# Swaps in a nanobody against a bacterial lipoyl-binding domain-containing protein

Target, a lipoyl-binding domain-containing protein (possibly one domain of it): MRSTLKMPKVGDAVDEVVISEIQASIGAKITEGQTLFTVETDKTQVEVPAPFAGTVIEILIAVGDDVRTGAPTLVLEV

Starting nanobody, numbered sequentially along the chain: QVQLVETGGGLVQPGGSLRLSCTASGFTFSTKVMTWYRQAPGKQRELVAVIASLYDYTNYTDSVRGRFTISRDNTKNMVYLQMNSLKPEDTAVYYCNVQEGDSWGQGTQVTVSS

The two are predicted to dock like this:
Amino acid sequence: MRSTLKMPKVGDAVDEVVISEIQASIGAKITEGQTLFTVETDKTQVEVPAPFAGTVIEILIAVGDDVRTGAPTLVLEV
Amino acid sequence: QVQLVETGGGLVQPGGSLRLSCTASGFTFSTKVMTWYRQAPGKQRELVAVIASLYDYTNYTDSVRGRFTISRDNTKNMVYLQMNSLKPEDTAVYYCNVQEGDSWGQGTQVTVSS
């Protein structure tokens, strides 16, 4: 089962974030709650955790990207 | 010791609906990713749906997307599978489990036949 993970809403007034770091690697086994990437808002940095375990098969974002809430970020094989 | 009890299966015509239930015990349910699998005769058990514990994430295998809905009730330690628009190819024994769990219940038989 492939799961395309979408950018979660990181704050009530935040509709778009900047990717500051990507901790996930293609081919890596990820566990539930493991940090996949870090985003930056105008106020702080927020770590985005994996919602469930899987293997990273595609990364759709790059450091420096502006990414909207709900946009695709990476693909896990679950 | 992990225990999983699946109920709600039955015989239904194509296009029909069933709601499966799973009662879980022997672990901290509210913190675990829960799954539904199915196994047709002579085939490998396949993952059908997954529901996260951390926030509102669900996902489905392509053959059931838009027809099946996984949900959970952490106060009752239950996970559900609402199955709509059932097709003959959905005929299988359905099992719930913790993601990557190795303890299995008896499952519940779903048969879709005209």

All interfaces were modelled, and the effects on binding were predicted from them rather than measured.

## Round 1: Tyr57→Trp/Gln99→Met

Swapping CDR2 Tyr57 to Trp and CDR3 Gln99 to Met lowered predicted affinity relative to the starting design, which remained the incumbent. Tyr57 had rested against target Leu5, Pro51 and Phe52, while Gln99 had hydrogen-bonded to the backbone of target Ala53. The variant could not be placed reliably, so crowding by tryptophan and loss of the glutamine amide were only possible causes.

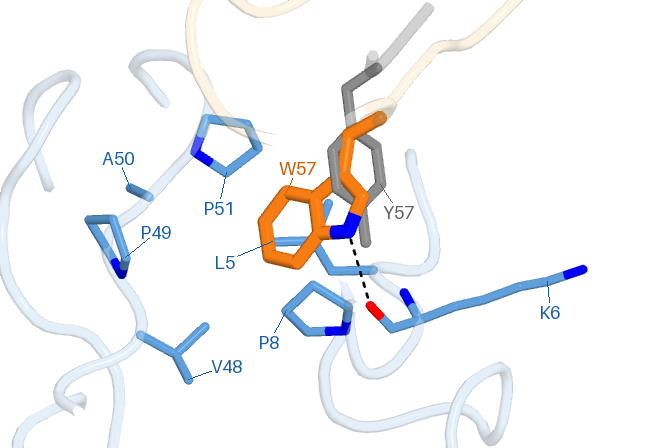
Tyr57→Trp, with the old side chain gray, the new one orange and target residues, including Leu5, Pro49 and Pro51, blue. Each close-up shows one of several predicted models, with close polar atoms joined by dashes; the text goes by what most predictions agree on, which may be fewer bonds.

## Round 2: Val50→Tyr/Gln99→Ile

With Tyr at CDR2 position 50 and Ile at 99, the nanobody underperformed the incumbent in silico. Val50 had touched target Phe52, where a tyrosine ring may have been too large, and an isoleucine side chain could not reproduce the hydrogen bond to target Ala53. No dependable binding geometry emerged to separate these explanations.

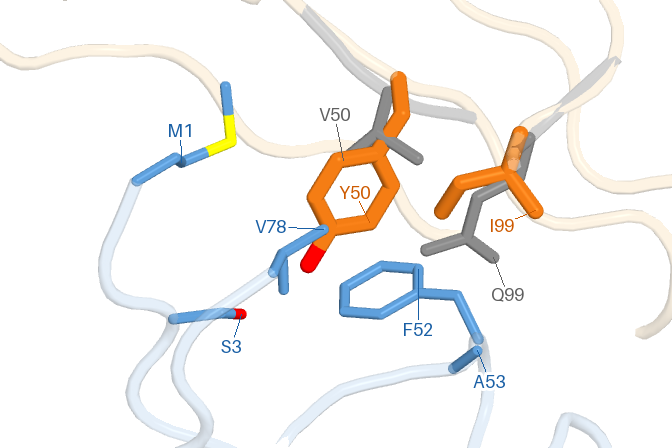
Val50→Tyr/Gln99→Ile laid onto the earlier design's pose, with target Met1, Phe52, Ala53 and Val78.

## Round 3: Thr31→Val

Replacing CDR1 Thr31 with Val left the ranking about level, and the swap was not kept. Both of these similarly shaped side chains only grazed target Glu32. Elsewhere, framework Leu47 lost contact with target Val78 and binder Glu100 lost its salt bridge to target Lys29, suggesting that neither interaction was decisive here.

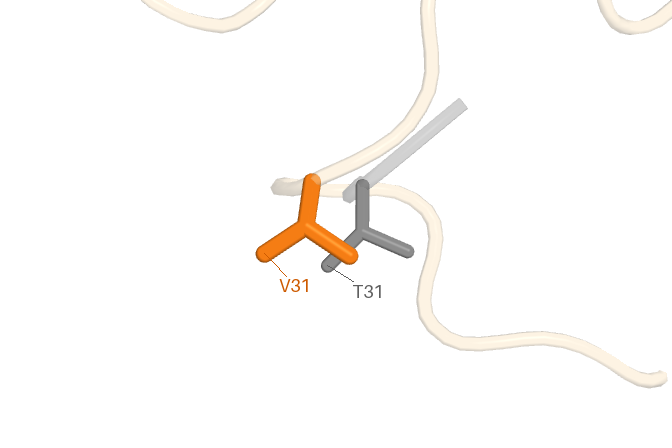
Thr31→Val, with no target residue near enough to be drawn.

## Round 4: Ser53→Met/Tyr57→Asn/Asn59→Ala

Introducing Met53, Asn57 and Ala59 into CDR2 was expected to reduce affinity, so the incumbent stayed. Ser53 had hydrogen-bonded to target Glu32, and Asn59 to target Ser3 and the Arg2 backbone. The swaps removed both polar groups along with the ring of Tyr57. That combined loss may explain why the modelled complex was uncertain.

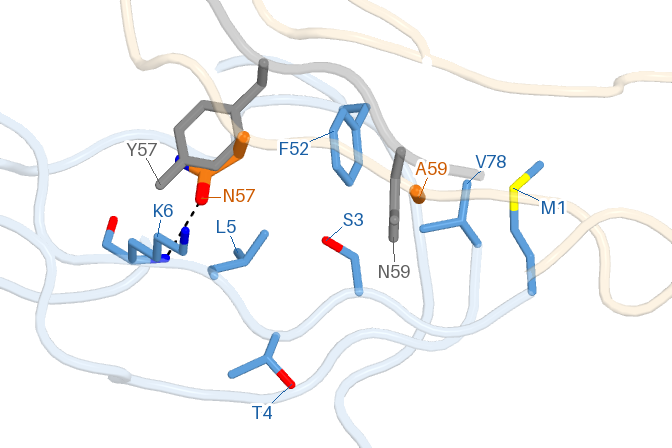
Tyr57→Asn/Asn59→Ala beside target Met1, Ser3, Leu5 and Phe52.

## Round 5: Leu54→Gly/Tyr55→Val/Asn59→Phe

A CDR2 carrying Gly54, Val55 and Phe59 ranked lower than the incumbent. Leu54 had leaned on target Glu32, and Tyr55 had touched target Pro49 and Pro51 while hydrogen-bonding to the Pro49 backbone. The new contacts could not be established. Glycine may have loosened the loop, and phenylalanine lacked the amide through which Asn59 had engaged the target's N-terminal strand.

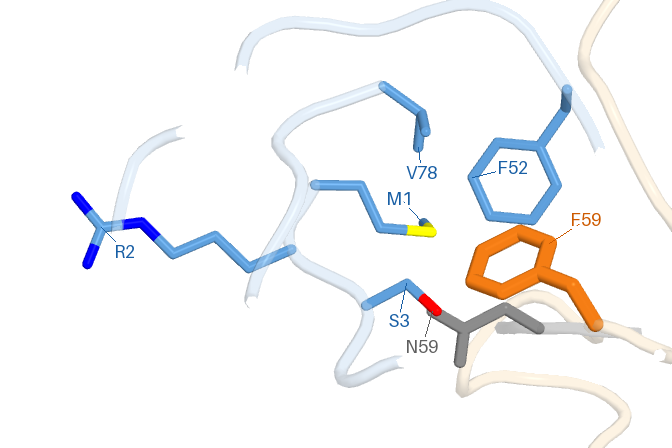
Asn59→Phe with target Met1, Arg2, Ser3 and Phe52.

## Round 6: Tyr55→Phe/Tyr57→Pro

Predicted affinity was lower with Phe55 and Pro57 in place of the two CDR2 tyrosines, and neither was carried forward. Phenylalanine kept a ring near the target prolines in principle, but gave up the hydroxyl. Proline removed the ring that had met target Leu5, Pro51 and Phe52 and may also have distorted the backbone. No trustworthy placement was obtained to check this.

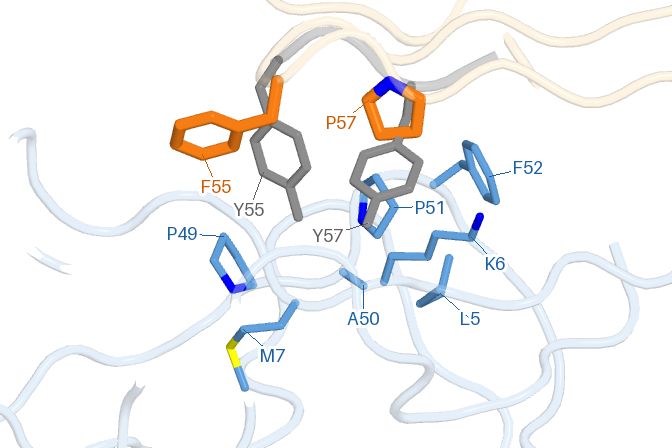
Tyr55→Phe/Tyr57→Pro near target Leu5, Pro49, Pro51 and Phe52.

## Round 7: Lys32→Arg/Met34→Ile/Glu100→Gly

Arg32 and Ile34 in CDR1, combined with Gly100 in CDR3, underperformed the incumbent in silico. Neither Lys32 nor Met34 had touched the target consistently, whereas Glu100 had paired with target Lys29. The variant's orientation was unresolved. Because that salt bridge had vanished without evident cost in round 3, indirect effects on loop shape were also plausible.

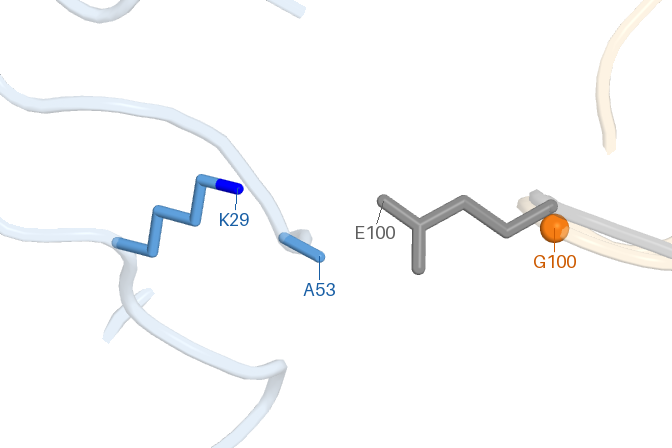
Glu100→Gly with target Lys29 and Ala53.

## Round 8: Val33→Leu/Ala52→Glu/Ser53→Thr

The variant with Leu33 in CDR1 and Glu52 and Thr53 in CDR2 ranked lower and was dropped. Val33 had contacted target Glu32 and Phe52, and Ala52 had sat against target Pro51. All three swaps added bulk, and Glu52 brought a negative charge to a nonpolar contact near target Glu32. Crowding or repulsion remained conjecture, as the fit was uncertain.

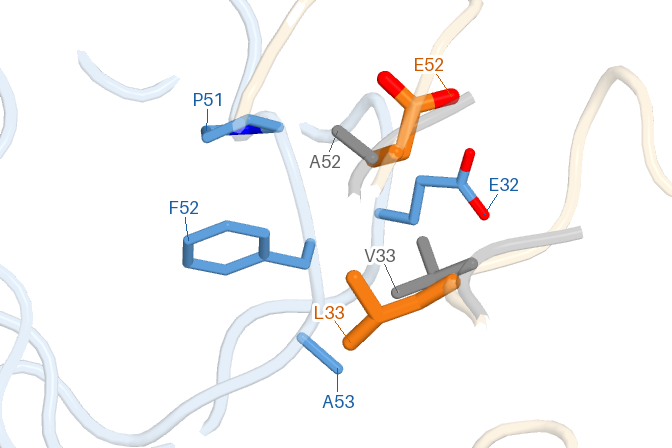
Val33→Leu/Ala52→Glu laid onto the earlier design's pose, with target Glu32, Pro51, Phe52 and Ala53.

## Round 9: Lys32→Arg/Tyr57→Phe/Glu100→Asn

Together, Arg32, Phe57 and Asn100 were expected to reduce affinity, leaving the incumbent in place. Phenylalanine preserved the ring at 57 but not its hydroxyl, and neutral asparagine could not form a salt bridge with target Lys29. Lys32 had lacked a stable target partner. Without a reliable complex, the contacts did not reveal which swap mattered.

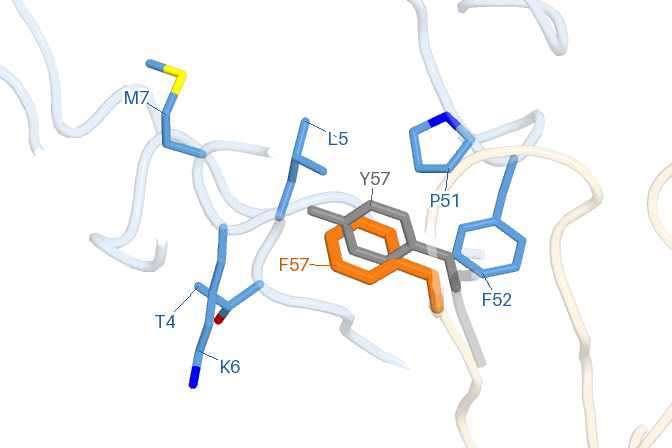
Tyr57→Phe alongside target Leu5, Lys6, Pro51 and Phe52.

## Round 10: Val50→Trp

On its own, Val50→Trp gave lower predicted affinity, and valine was retained. Its compact side chain had fitted against target Phe52, whereas the tryptophan variant found no convincing position on the target. Since both residues are hydrophobic, size or shape was the likelier problem, a reading consistent with Tyr50 in round 2.

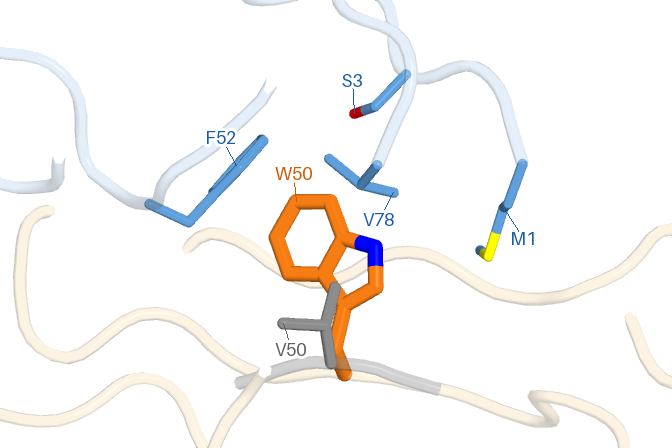
Val50→Trp with target Met1, Ser3, Phe52 and Val78.

## Round 11: Leu54→Lys/Asn59→Arg

Placing Lys at 54 and Arg at 59 produced a design that underperformed the incumbent in silico. Lysine might have complemented target Glu32, but the model was too uncertain to show such a pair. Arginine may have been too long to reproduce the close hydrogen bonds between binder Asn59 and target Arg2 and Ser3.

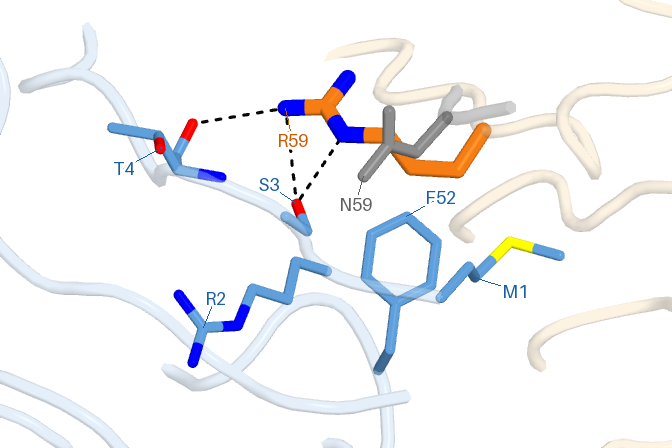
Asn59→Arg near target Met1, Arg2, Ser3 and Thr4.

## Round 12: Val50→Ile/Ser53→Arg

With Ile50 and Arg53, the design ranked far higher and became the incumbent. Isoleucine kept the contact with target Phe52, and its extra carbon may have filled that space more snugly. Arginine replaced serine's hydrogen bond to target Glu32 with a salt bridge and also lay against that residue.

Binder Leu54 meanwhile lost target Glu32, and binder Tyr55 lost both its bond to the target Pro49 backbone and its contact with Pro51. The gains apparently outweighed these losses, though neither swap could be credited alone.

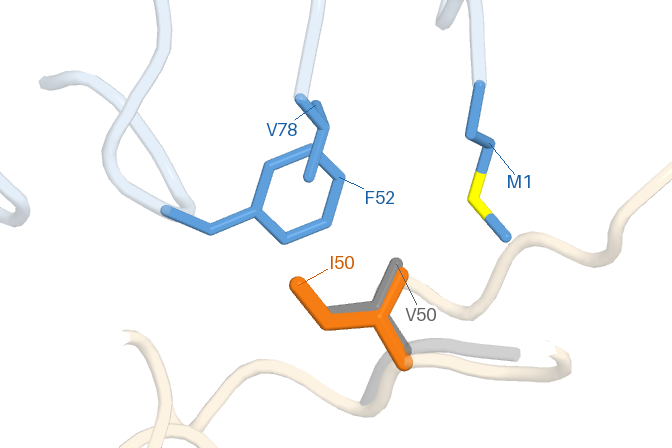
Val50→Ile with target Met1, Phe52 and Val78.

## Round 13: Ile50→Val/Tyr55→Phe

Returning Ile50 to Val while changing Tyr55 to Phe made predicted affinity far lower, so the incumbent stood. Valine still reached target Phe52. Tyr55, however, had been touching target Pro8 and Pro49, and Phe55 made no lasting contact. Binder Tyr57 also lost target Leu5. Looser packing along CDR2, the smaller residue at 50, or both could have caused the drop.

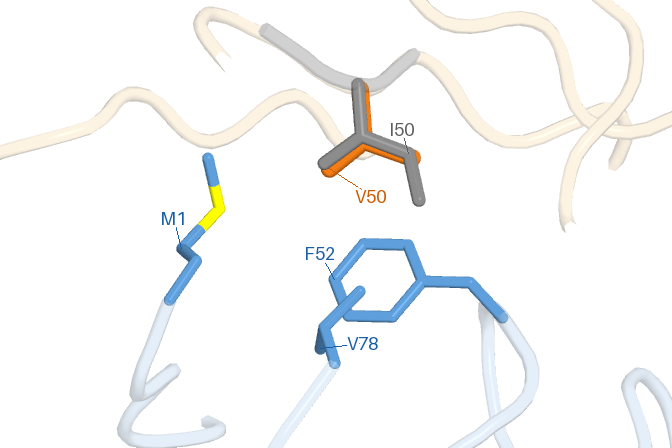
Ile50→Val with target Met1, Phe52 and Val78.

## Round 14: Arg53→Tyr/Leu54→Arg/Tyr57→Leu

The combination of Tyr53, Arg54 and Leu57 outperformed the incumbent in silico and replaced it. The salt bridge to target Glu32 moved from binder position 53 to 54, where arginine also kept leucine's contact with target Pro49. Tyr53 lay against Glu32 and hydrogen-bonded to it.

Leu57 preserved the contacts with target Pro51 and Phe52 but gave up those with Leu5 and the Lys6 backbone. Engaging the acidic residue from two adjacent positions may have more than compensated.

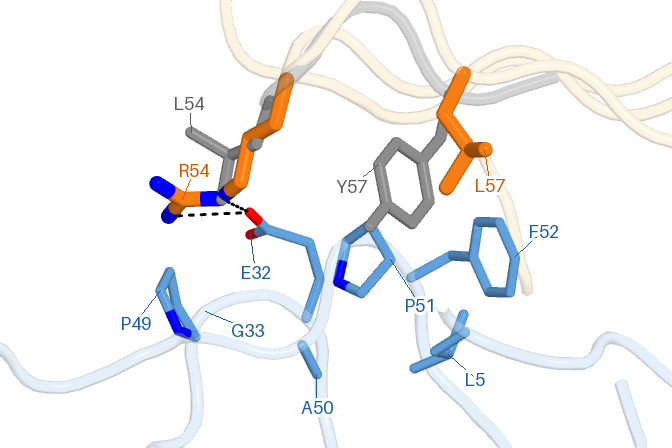
Leu54→Arg/Tyr57→Leu among target Leu5, Glu32, Pro49, Pro51 and Phe52.

## Round 15: Tyr53→Gln/Glu100→Tyr

Exchanging Tyr53 for Gln and Glu100 for Tyr was expected to reduce affinity, and the pair was discarded. Although glutamine can donate hydrogen bonds, it did not take over the interaction with target Glu32 or settle on another partner. Tyr100 touched target Ala53 instead of pairing with Lys29. That new contact apparently did not repay the polar interactions lost.

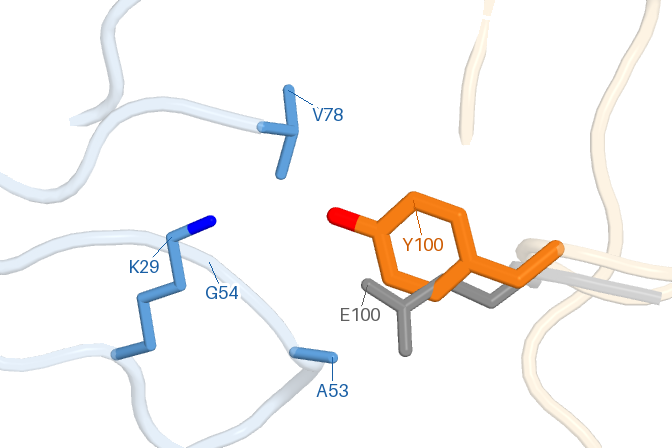
Glu100→Tyr with target Lys29, Ala53, Gly54 and Val78.

## Round 16: Tyr53→Ser/Arg54→Leu/Leu57→Phe

Restoring Ser53 and Leu54 while introducing Phe57 ranked far lower than the incumbent. Serine still hydrogen-bonded to target Glu32 but lacked tyrosine's packing, and leucine kept target Pro49 without the salt bridge. Binder Tyr55 also lost target Pro8, and binder Glu100 its bridge to target Lys29.

Phe57 added a contact with target Leu5, and binder Asn59 gained packing against target Ser3. These gains seemingly counted for less than the losses, which included much of the hold on Glu32.

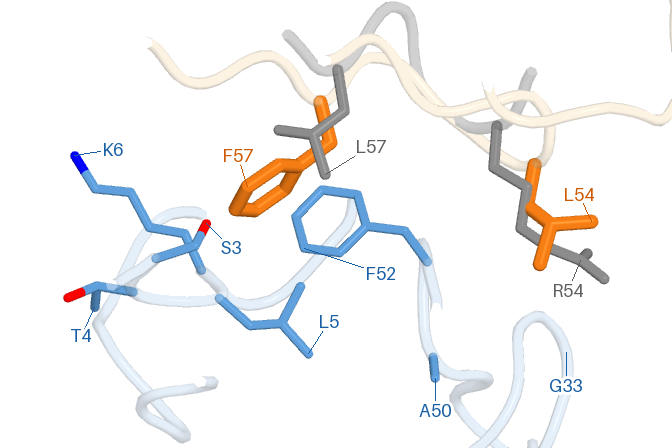
Arg54→Leu/Leu57→Phe near target Leu5, Gly33, Ala50 and Phe52.

## Round 17: Tyr55→Ile

Predicted affinity was higher after the single swap Tyr55→Ile, which passed into the incumbent. Tyrosine had touched target Pro8, whereas isoleucine settled against target Pro51, already contacted by binder Ala52 and Leu57. Consolidating this nonpolar cluster was a plausible reason for the gain, which came even though binder Asn59 lost its hydrogen bond to target Ser3.

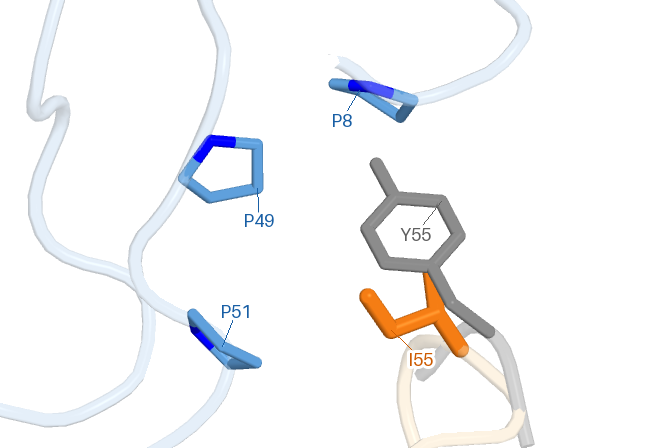
Tyr55→Ile with target Pro8, Pro49 and Pro51.

## Round 18: Val33→Tyr/Arg54→Phe/Ile55→Met

A design bearing Tyr33, Phe54 and Met55 underperformed the incumbent in silico by a wide margin and was not kept. Val33 had met target Phe52, Arg54 had paired with target Glu32, and Ile55 had touched target Pro51. No credible arrangement emerged for the variant. Excess bulk at 33, the missing charge at 54 and a more flexible chain at 55 could each have contributed.

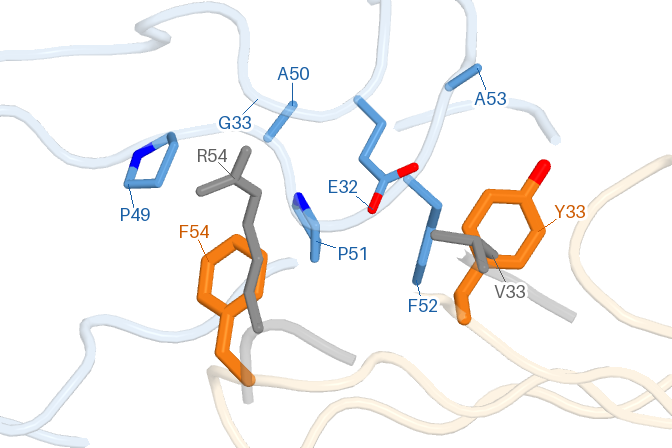
Val33→Tyr/Arg54→Phe with target Glu32, Pro49, Pro51 and Phe52.

## Final design

The best design was the incumbent from round 17. It carried Val50→Ile/Ser53→Tyr/Leu54→Arg/Tyr55→Ile/Tyr57→Leu, all in CDR2, ranked far higher than the start and had a confidently predicted interface.

Final sequence: QVQLVETGGGLVQPGGSLRLSCTASGFTFSTKVMTWYRQAPGKQRELVAIIAYRIDLTNYTDSVRGRFTISRDNTKNMVYLQMNSLKPEDTAVYYCNVQEGDSWGQGTQVTVSS

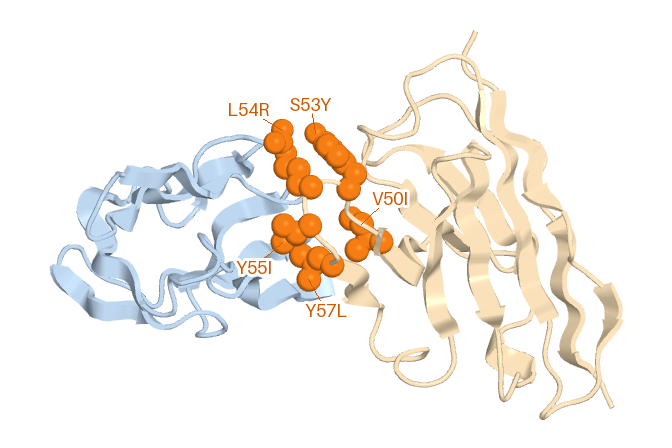
The whole final complex, with the target pale blue, the binder pale orange and side chains that differ from the start as orange spheres.

## What the predictions favored

The predictions favored small to medium aliphatic side chains over the target's Pro51–Phe52 loop. Binder Val33 and Ile50 met Phe52, Ala52 and Ile55 met Pro51, and Leu57 spanned both. Only Ile55 had its benefit isolated by a single swap.

At target Glu32, they favored a positive charge from CDR2, with the best arrangement placing Arg54 beside a hydrogen-bonding Tyr53. Adding charge was no guarantee, since Lys54 ranked lower in combination with Arg59.

Around this center, the best model retained amides at binder Asn59 and Gln99 for the backbones of target Arg2 and Ala53, nonpolar Leu47 for target Met1 and Val78, and acidic Glu100 for target Lys29. None was swapped alone, so their individual importance stayed uncertain.

The predictions argued against large aromatics at binder position 50, most directly tryptophan. More tentatively, from combined swaps, they disfavored extra bulk at 33, an acid at 52, glycine or proline in the contacting stretch of CDR2, replacing the amides at 59 and 99, and giving up the salt bridge to target Glu32.